User: A tyrosine on one helix of a bacterial phospholipase D family protein marks the site for this nanobody. How does the binder meet it?

Target: MRKKSIHVAAYSFTSKPIATALYMASIRGVDVKVIADKKSNSGKYSAVNYLANHNVPVRLNGNYPIFHHKFMVIDGVSLETGSFNYSAAAASKNAENVLLLWNVPQIAANYDNEWNKLWNEATLIKPNY

Starting nanobody: QVQLVESGGRLVQTGGSLRLSCAASGDTDSILEMGWFRQAPGKEREFVAAITWDGGITYYADSVAGRFTISRDNAKNTVALQMNSLKPEDTAIYYCAAVSQPPGEFPELYWGQGTQVTVSS

Modelled complex:
Amino acid sequence: MRKKSIHVAAYSFTSKPIATALYMASIRGVDVKVIADKKSNSGKYSAVNYLANHNVPVRLNGNYPIFHHKFMVIDGVSLETGSFNYSAAAASKNAENVLLLWNVPQIAANYDNEWNKLWNEATLIKPNY
Amino acid sequence: QVQLVESGGRLVQTGGSLRLSCAASGDTDSILEMGWFRQAPGKEREFVAAITWDGGITYYADSVAGRFTISRDNAKNTVALQMNSLKPEDTAIYYCAAVSQPPGEFPELYWGQGTQVTVSS
């Protein structure tokens, strides 16, 4: 039986609207997991700490000079990807693109395989209330 | 900052119906969504149903879809859960929950104290 899930790979993650949507999905039972770049998410405005403190599994990947991915795999069959950082600047100031692919199970599986590799090498953020 | 009070839990027979109610008070202007969770003995708390404050969009766990209906009271700040075709596996403590997001903040989840629903064979 297919589980509802959202697997996120992010570079800089400061967007309150996106973090809110991910949190609300998680409390409704969606399996939400987030990987983010270690260096870019050390600040107090980063959404990674909010999500980690609210029972959303978050890992930081610092194994690359820049962890620069910006994608979500949805339910293992759909994909959002592009140049768009999950930040206010990307939403309002930058020239960005976003591609949303619905029901593309082969493409989504390729992204989810990469996501799983990156997740397995990343470090879990412990809640810090 | 948000207080939630549930009512309506009781003993009912299999196949019966029950209506739970939850009233929110305190800082209610920032509520985004309200809903219900349940926890059976020895199990983790699980999502049951939710309704958004704007637009009235509803969500249901697969296990209750078609049997339970969540609604928002026109008097505001109150949600109800109509539970039909009850089964013994619906036996649990039912908790009201609210998601509140004051301006400029991340959202927080608030819980009521729970109301016991028991479905007998």
């Amino acid at each position: 039986m297919r589980k509802k899930s959202i697997h996120v790979a992010a570079y800089s993650f400061t967007s309150k609207p996106i973090a809110t949507a991910l949190y609300m999905a998680s409390i409704r039972g969606v399996d939400v997991k987030v990987i983010a770049d270690k260096k870019s998410n050390s600040g107090k405005y980063s959404a990674v700490n909010y999500l980690a403190n609210h029972n959303v599994p978050v890992r930081l990947n610092g194994n690359y000079p820049i962890f620069h991915h910006k994608f979500m795999v949805i339910d293992g069959v759909s994909l959002e990807t592009g140049s768009f950082n999950y930040s206010a600047a990307a939403a309002s100031k930058n020239a960005e693109n976003v591609l949303l692919l619905w029901n593309v199970p082969q493409i989504a599986a390729n992204y989810d395989n990469e996501w799983n590799k990156l997740w397995n090498e990343a470090t879990l953020i412990k809640p810090n209330y | 900052q948000v207080q939630l009070v549930e009512s309506g839990g009781r003993l009912v027979q299999t196949g019966g119906s029950l209506r739970l109610s939850c009233a929110a008070s305190g800082d209610t202007d920032s509520i985004l969504e309200m809903g219900w969770f349940r926890q059976a003995p020895g199990k983790e708390r699980e999502f049951v149903a939710a309704i958004t404050w704007d637009g009235g969009i509803t969500y249901y766990a697969d296990s209750v879809a078609g049997r339970f209906t969540i609604s928002r009271d026109n008097a505001k700040n109150t949600v109800a859960l109509q539970m039909n075709s009850l089964k013994p596996e619906d036996t649990a403590i039912y908790y009201c929950a609210a998601v509140s997001q004051p301006p400029g903040e991340f959202p927080e989840l608030y819980w009521g104290q729970g109301t016991q629903v028991t479905v007998s064979s």

Model: That tyrosine is the target's Y50, on a largely helical surface. The binder's CDR3 rests against it through F106 and P107, while E33 in CDR1 forms a salt bridge with the target's R28. Numbering is sequential along each chain, with no antibody scheme. All structures and outcomes here are computed predictions, and none is an experimental measurement.

User: Each step alters the incumbent, the best binder so far. What does the substitution M34V do?

Model: Predicted binding is improved, and this variant becomes the incumbent. Neither methionine nor valine at this CDR1 position keeps steady contact with the target, so contacts do not explain the gain. The smaller, branched side chain may help position its neighbours.

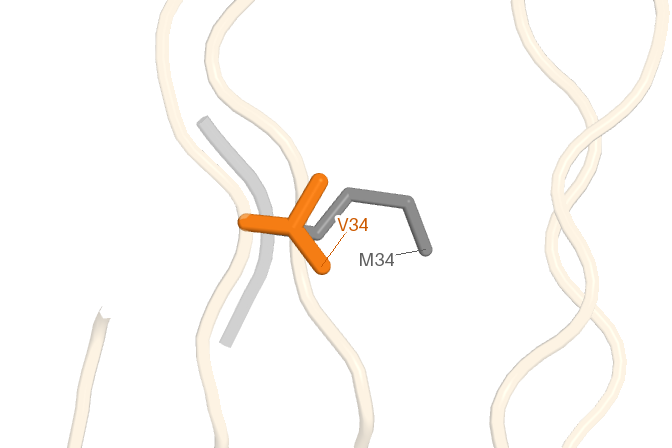
M34V, with no target residue near enough to draw; close-ups show old side chains in gray, new ones in orange and target residues in blue. These views use one predicted model apiece and draw its polar contacts as dashes; the text counts only contacts that most of the models share.

User: What about Y59W/P107M/E108M?

Model: Predicted binding is greatly reduced. In the incumbent, Y59 of CDR2 leans on the target's R28. P107 sits against target T20, Y23 and Y50, with a backbone hydrogen bond to Y50, and E108 hydrogen-bonds to target H54. The variant cannot be placed reliably, and no single substitution can be blamed.

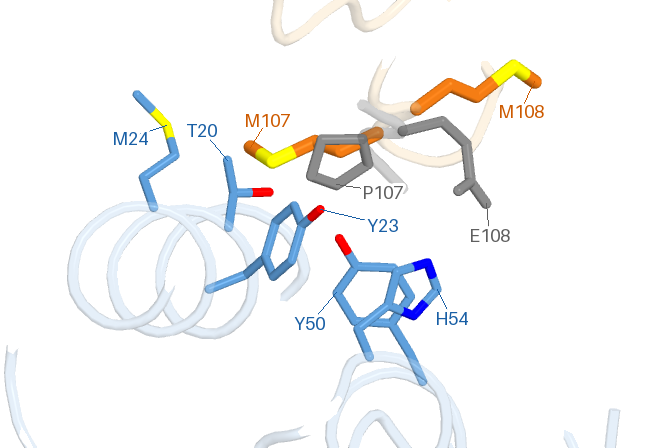
P107M/E108M laid onto the incumbent's pose, near target T20, Y23, M24, Y50 and H54.

User: And D54S, in the binder's CDR2?

Model: Predicted binding is essentially unchanged, so the incumbent stays. Neither residue holds on to the target, which suggests the negative charge contributes little.

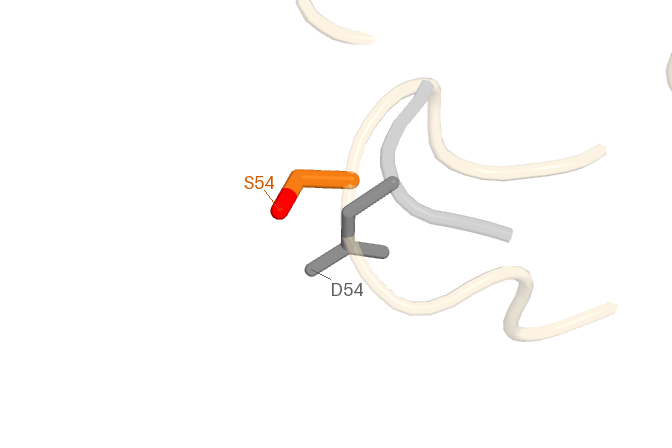
D54S, with no target residue within drawing range.

User: How does Y59D/G104D/P107I fare?

Model: It is predicted to bind far more weakly. It removes the ring lying on target R28, adds an acid where CDR3 only grazes target K16, and replaces the proline beside Y50. Aspartates near basic residues might look attractive, but no dependable pose emerges to show any pairing.

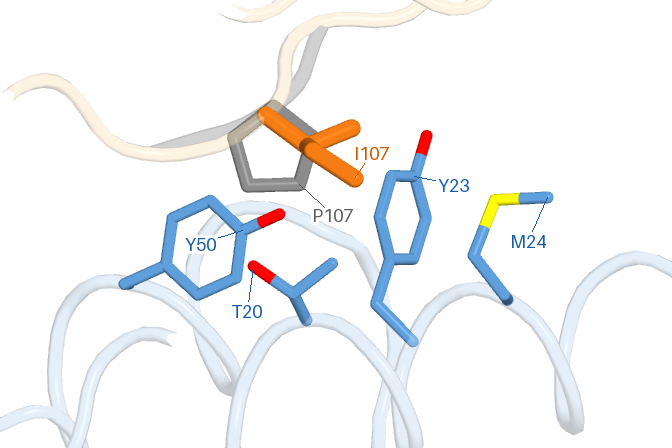
P107I beside target T20, Y23, M24 and Y50.

User: What happens with E33I/Y59I/G104L?

Model: The set is predicted to impair binding severely, and its position on the target is uncertain. E33 lies against target M24 and pairs with R28, and isoleucine cannot supply that salt bridge. This is a plausible cause, although losing the Y59 ring or enlarging G104 could also matter.

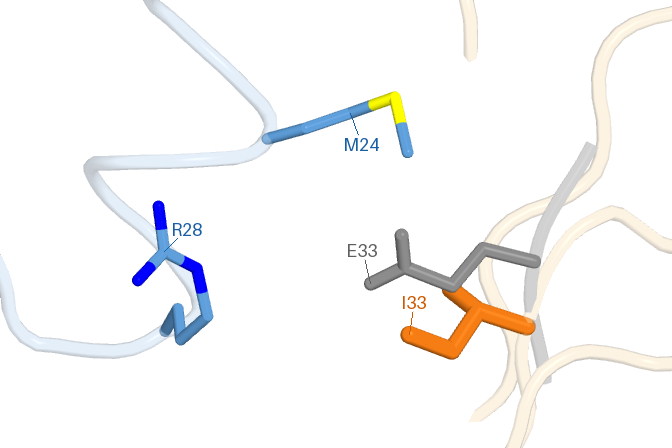
E33I with target M24 and R28.

User: And F106K on its own?

Model: Predicted binding is sharply reduced, with no convincing pose. The binder's F106 nestles among target K16, A19, A47 and Y50. Lysine probably suits this mostly nonpolar patch poorly, since it lacks a flat ring and brings a positive charge near K16.

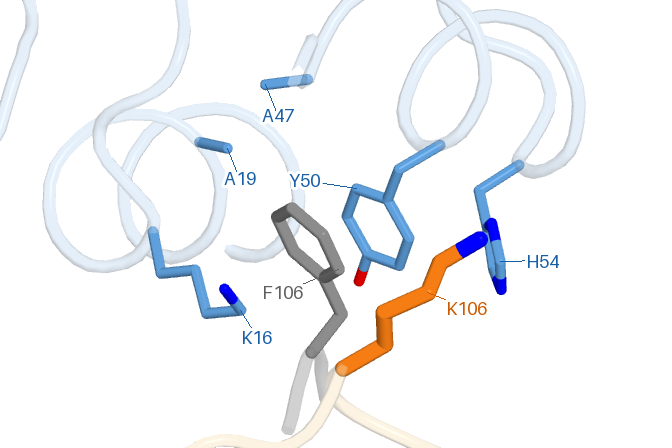
F106K overlaid on the incumbent's pose, with target K16, A19, A47, Y50 and H54.

User: What comes of Y59Q/P107I/E108D?

Model: This variant is predicted to bind much more weakly. It gives up the ring on target R28 and the proline against T20, Y23 and Y50, and shortens the acid that reaches target H54. Without a trustworthy pose, their separate effects remain unknown.

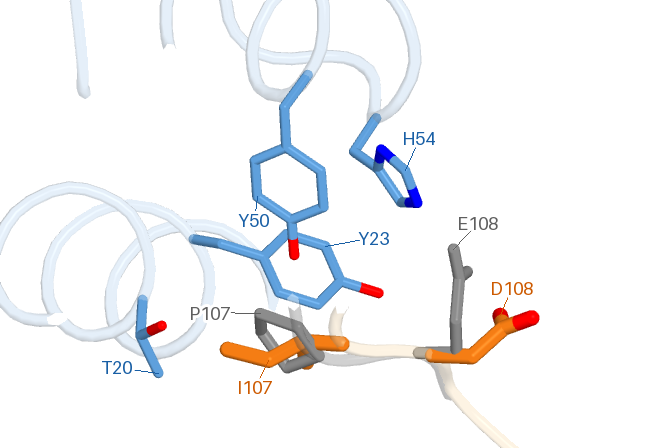
P107I/E108D set onto the incumbent's pose, near target T20, Y23, Y50 and H54.

User: What does L32D do in CDR1?

Model: It is predicted to impair binding heavily. The incumbent's L32 rests on target M24, whereas the aspartate variant finds no settled arrangement. A charged group is probably costly against methionine's greasy side chain.

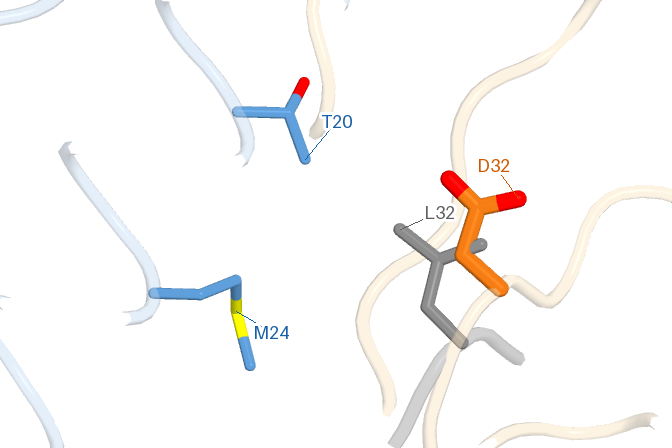
L32D next to target T20 and M24.

User: And L32H?

Model: Predicted binding is reduced, though less than with aspartate, and the pose is again uncertain. Both replacements are more polar than leucine, which suggests that target M24 prefers a nonpolar partner here.

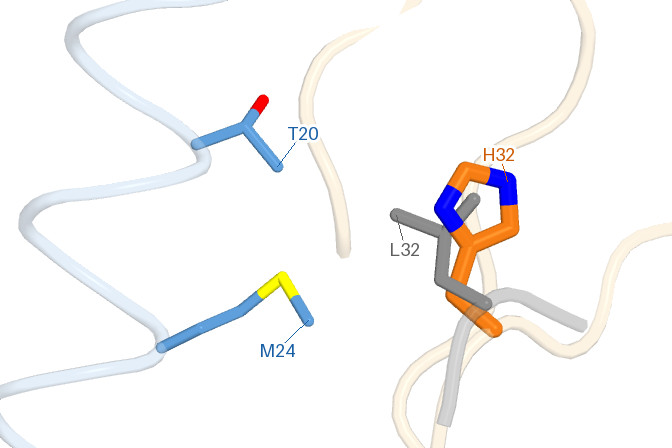
L32H next to target T20 and M24.

User: How about V99Y, in CDR3?

Model: The variant is predicted to bind far more weakly. V99 also touches target M24, and tyrosine may be too bulky for that space. This is an inference, as the model cannot dock the variant with confidence.

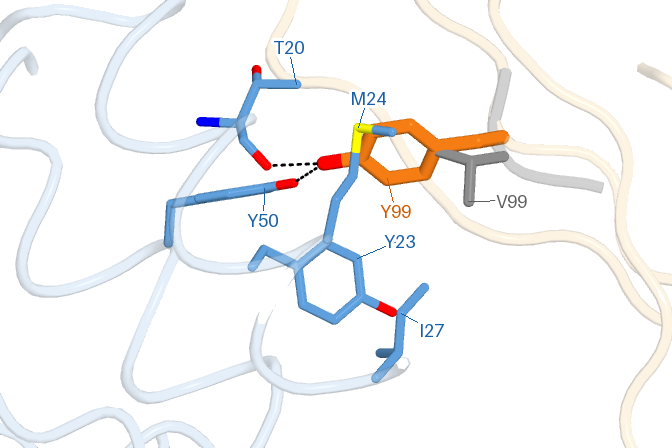
V99Y among target T20, Y23, M24, I27 and Y50.

User: What is the effect of F106Y/P107H/L109F?

Model: Predicted binding is strongly reduced, and no clear pose remains. All three side chains grow: F106 and P107 beside target Y50, and L109 against target I27. Crowding is possible, but the step cannot show which position objects.

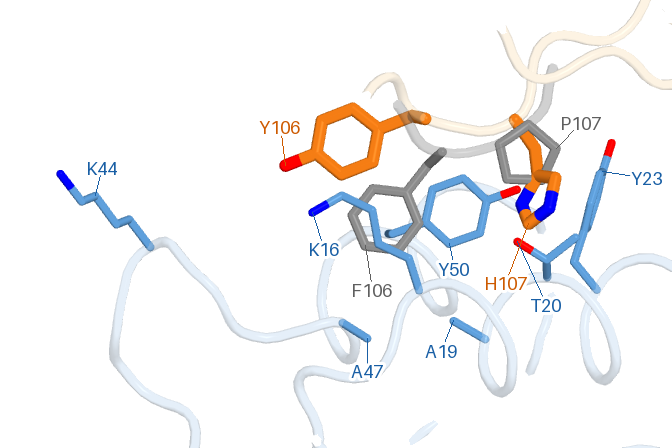
F106Y/P107H superimposed on the incumbent's pose, with target K16, A19, T20, Y23, K44, A47 and Y50.

User: And D54S/P102R/P107G?

Model: It is predicted to bind much more tightly and becomes the incumbent. G107 gives up proline's packing but keeps the backbone hydrogen bond to target Y50 and adds one to T20. The binder's Q101 now lies against T20 and hydrogen-bonds to the backbone of target K16, while the G104 backbone also bonds to K16. The bond from E108 to target H54 is lost.

Positions 54 and 102 have no steady target contact before or after. Glycine, flexible and carrying the backbone NH that proline lacks, may let the loop settle closer. D54S alone made no real difference earlier, but the credit cannot be divided between P102R and P107G.

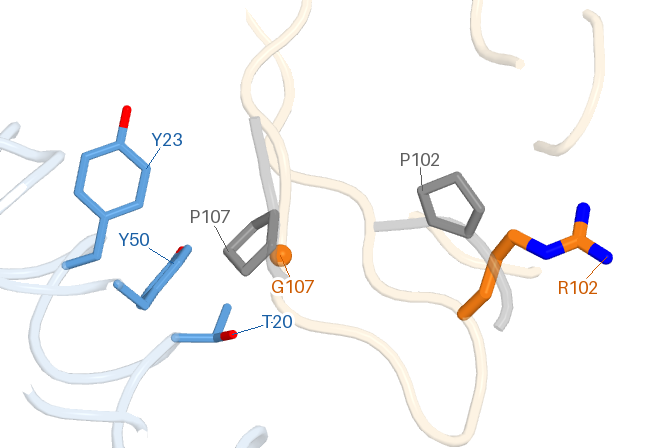
P107G/P102R, with target T20, Y23 and Y50.

User: What does F106H do to this incumbent?

Model: Predicted binding is greatly reduced. Histidine still touches target K16, A47 and Y50 but loses A19. Its smaller, more polar ring apparently fills the patch less well.

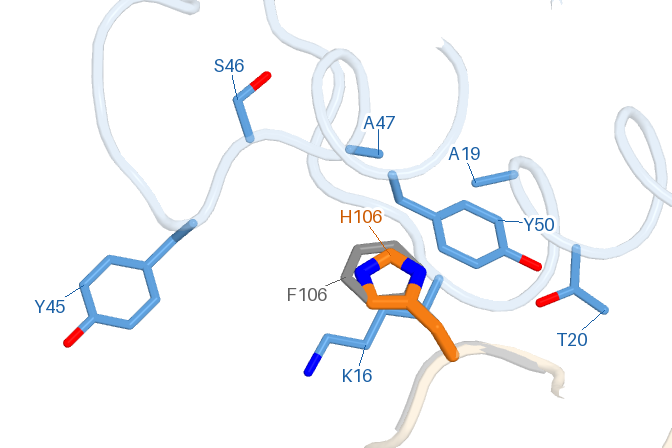
F106H amid target K16, A19, T20, Y45, S46, A47 and Y50.

User: And S100A?

Model: Predicted binding is about the same, so it is not kept. Neither side chain at this CDR3 position engages the target steadily, and the hydroxyl seems dispensable.

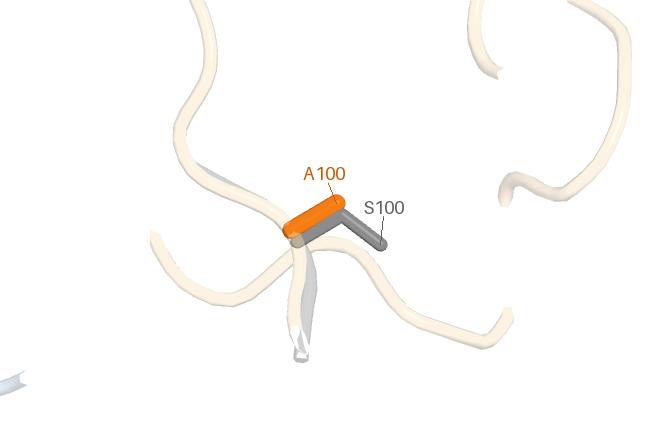
S100A, with no target residue close enough to show.

User: What about S54R?

Model: Predicted binding is effectively unchanged, and the incumbent keeps serine. Like serine and aspartate before it, arginine makes no lasting target contact, so charge seems to matter little here.

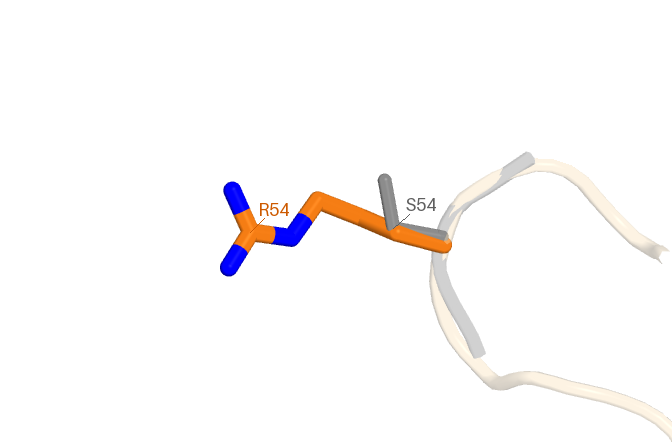
S54R, with no target residue near enough to appear.

User: And F106R?

Model: It is predicted to impair binding severely, leaving no reliable pose in place of phenylalanine's fit against target K16, A19, A47 and Y50. Together with lysine and histidine, this suggests the patch needs a nonpolar ring.

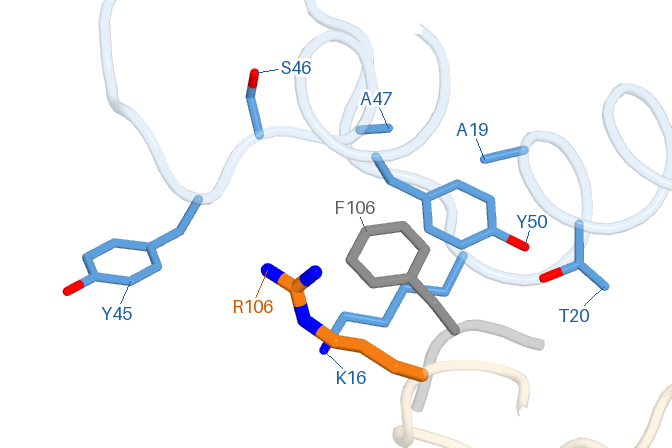
F106R laid onto the incumbent's pose, with target K16, A19, T20, Y45, S46, A47 and Y50.

User: Which design comes out best overall?

Model: The one carrying M34V/D54S/P102R/P107G. It is predicted to bind far more tightly than the starting nanobody, with moderate confidence in the modelled interface.

Final nanobody: QVQLVESGGRLVQTGGSLRLSCAASGDTDSILEVGWFRQAPGKEREFVAAITWSGGITYYADSVAGRFTISRDNAKNTVALQMNSLKPEDTAIYYCAAVSQRPGEFGELYWGQGTQVTVSS

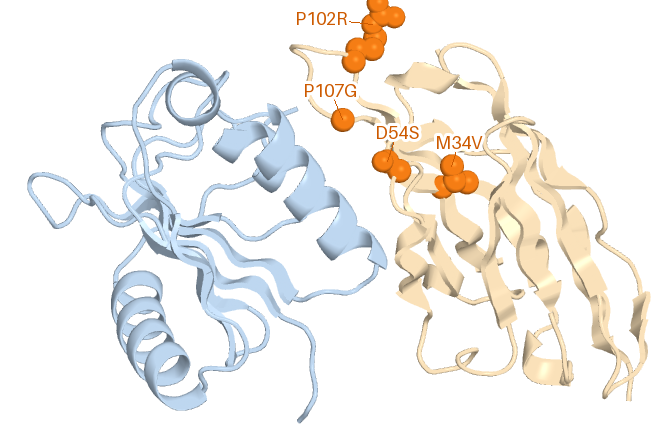
The whole final complex, with the target in pale blue, the binder in pale orange and side chains that differ from the start as orange spheres.

User: So what does this target want from a binder?

Model: The predictions favor phenylalanine at binder position 106, against target K16, A19, A47 and Y50, and modest nonpolar side chains at 32 and 99, against M24. They favor a CDR3 that hydrogen-bonds to target K16, T20 and Y50 through Q101 and the backbones of G104 and G107, with G107 arriving alongside R102 and V34 helping from outside the interface.

The best design also keeps E33 paired with target R28, Y59 and framework F47 against that arginine, and framework F37 and L109 on target I27, with L109 reaching Y23 too. None of these is tested alone. Binder positions 54 and 100 tolerate the substitutions tried.

The predictions argue against basic or polar replacements at 106, polar ones at 32 and a large ring at 99. Larger side chains at 107 and replacements of Y59 also warrant caution, although they fare badly only in combinations and are never tried singly.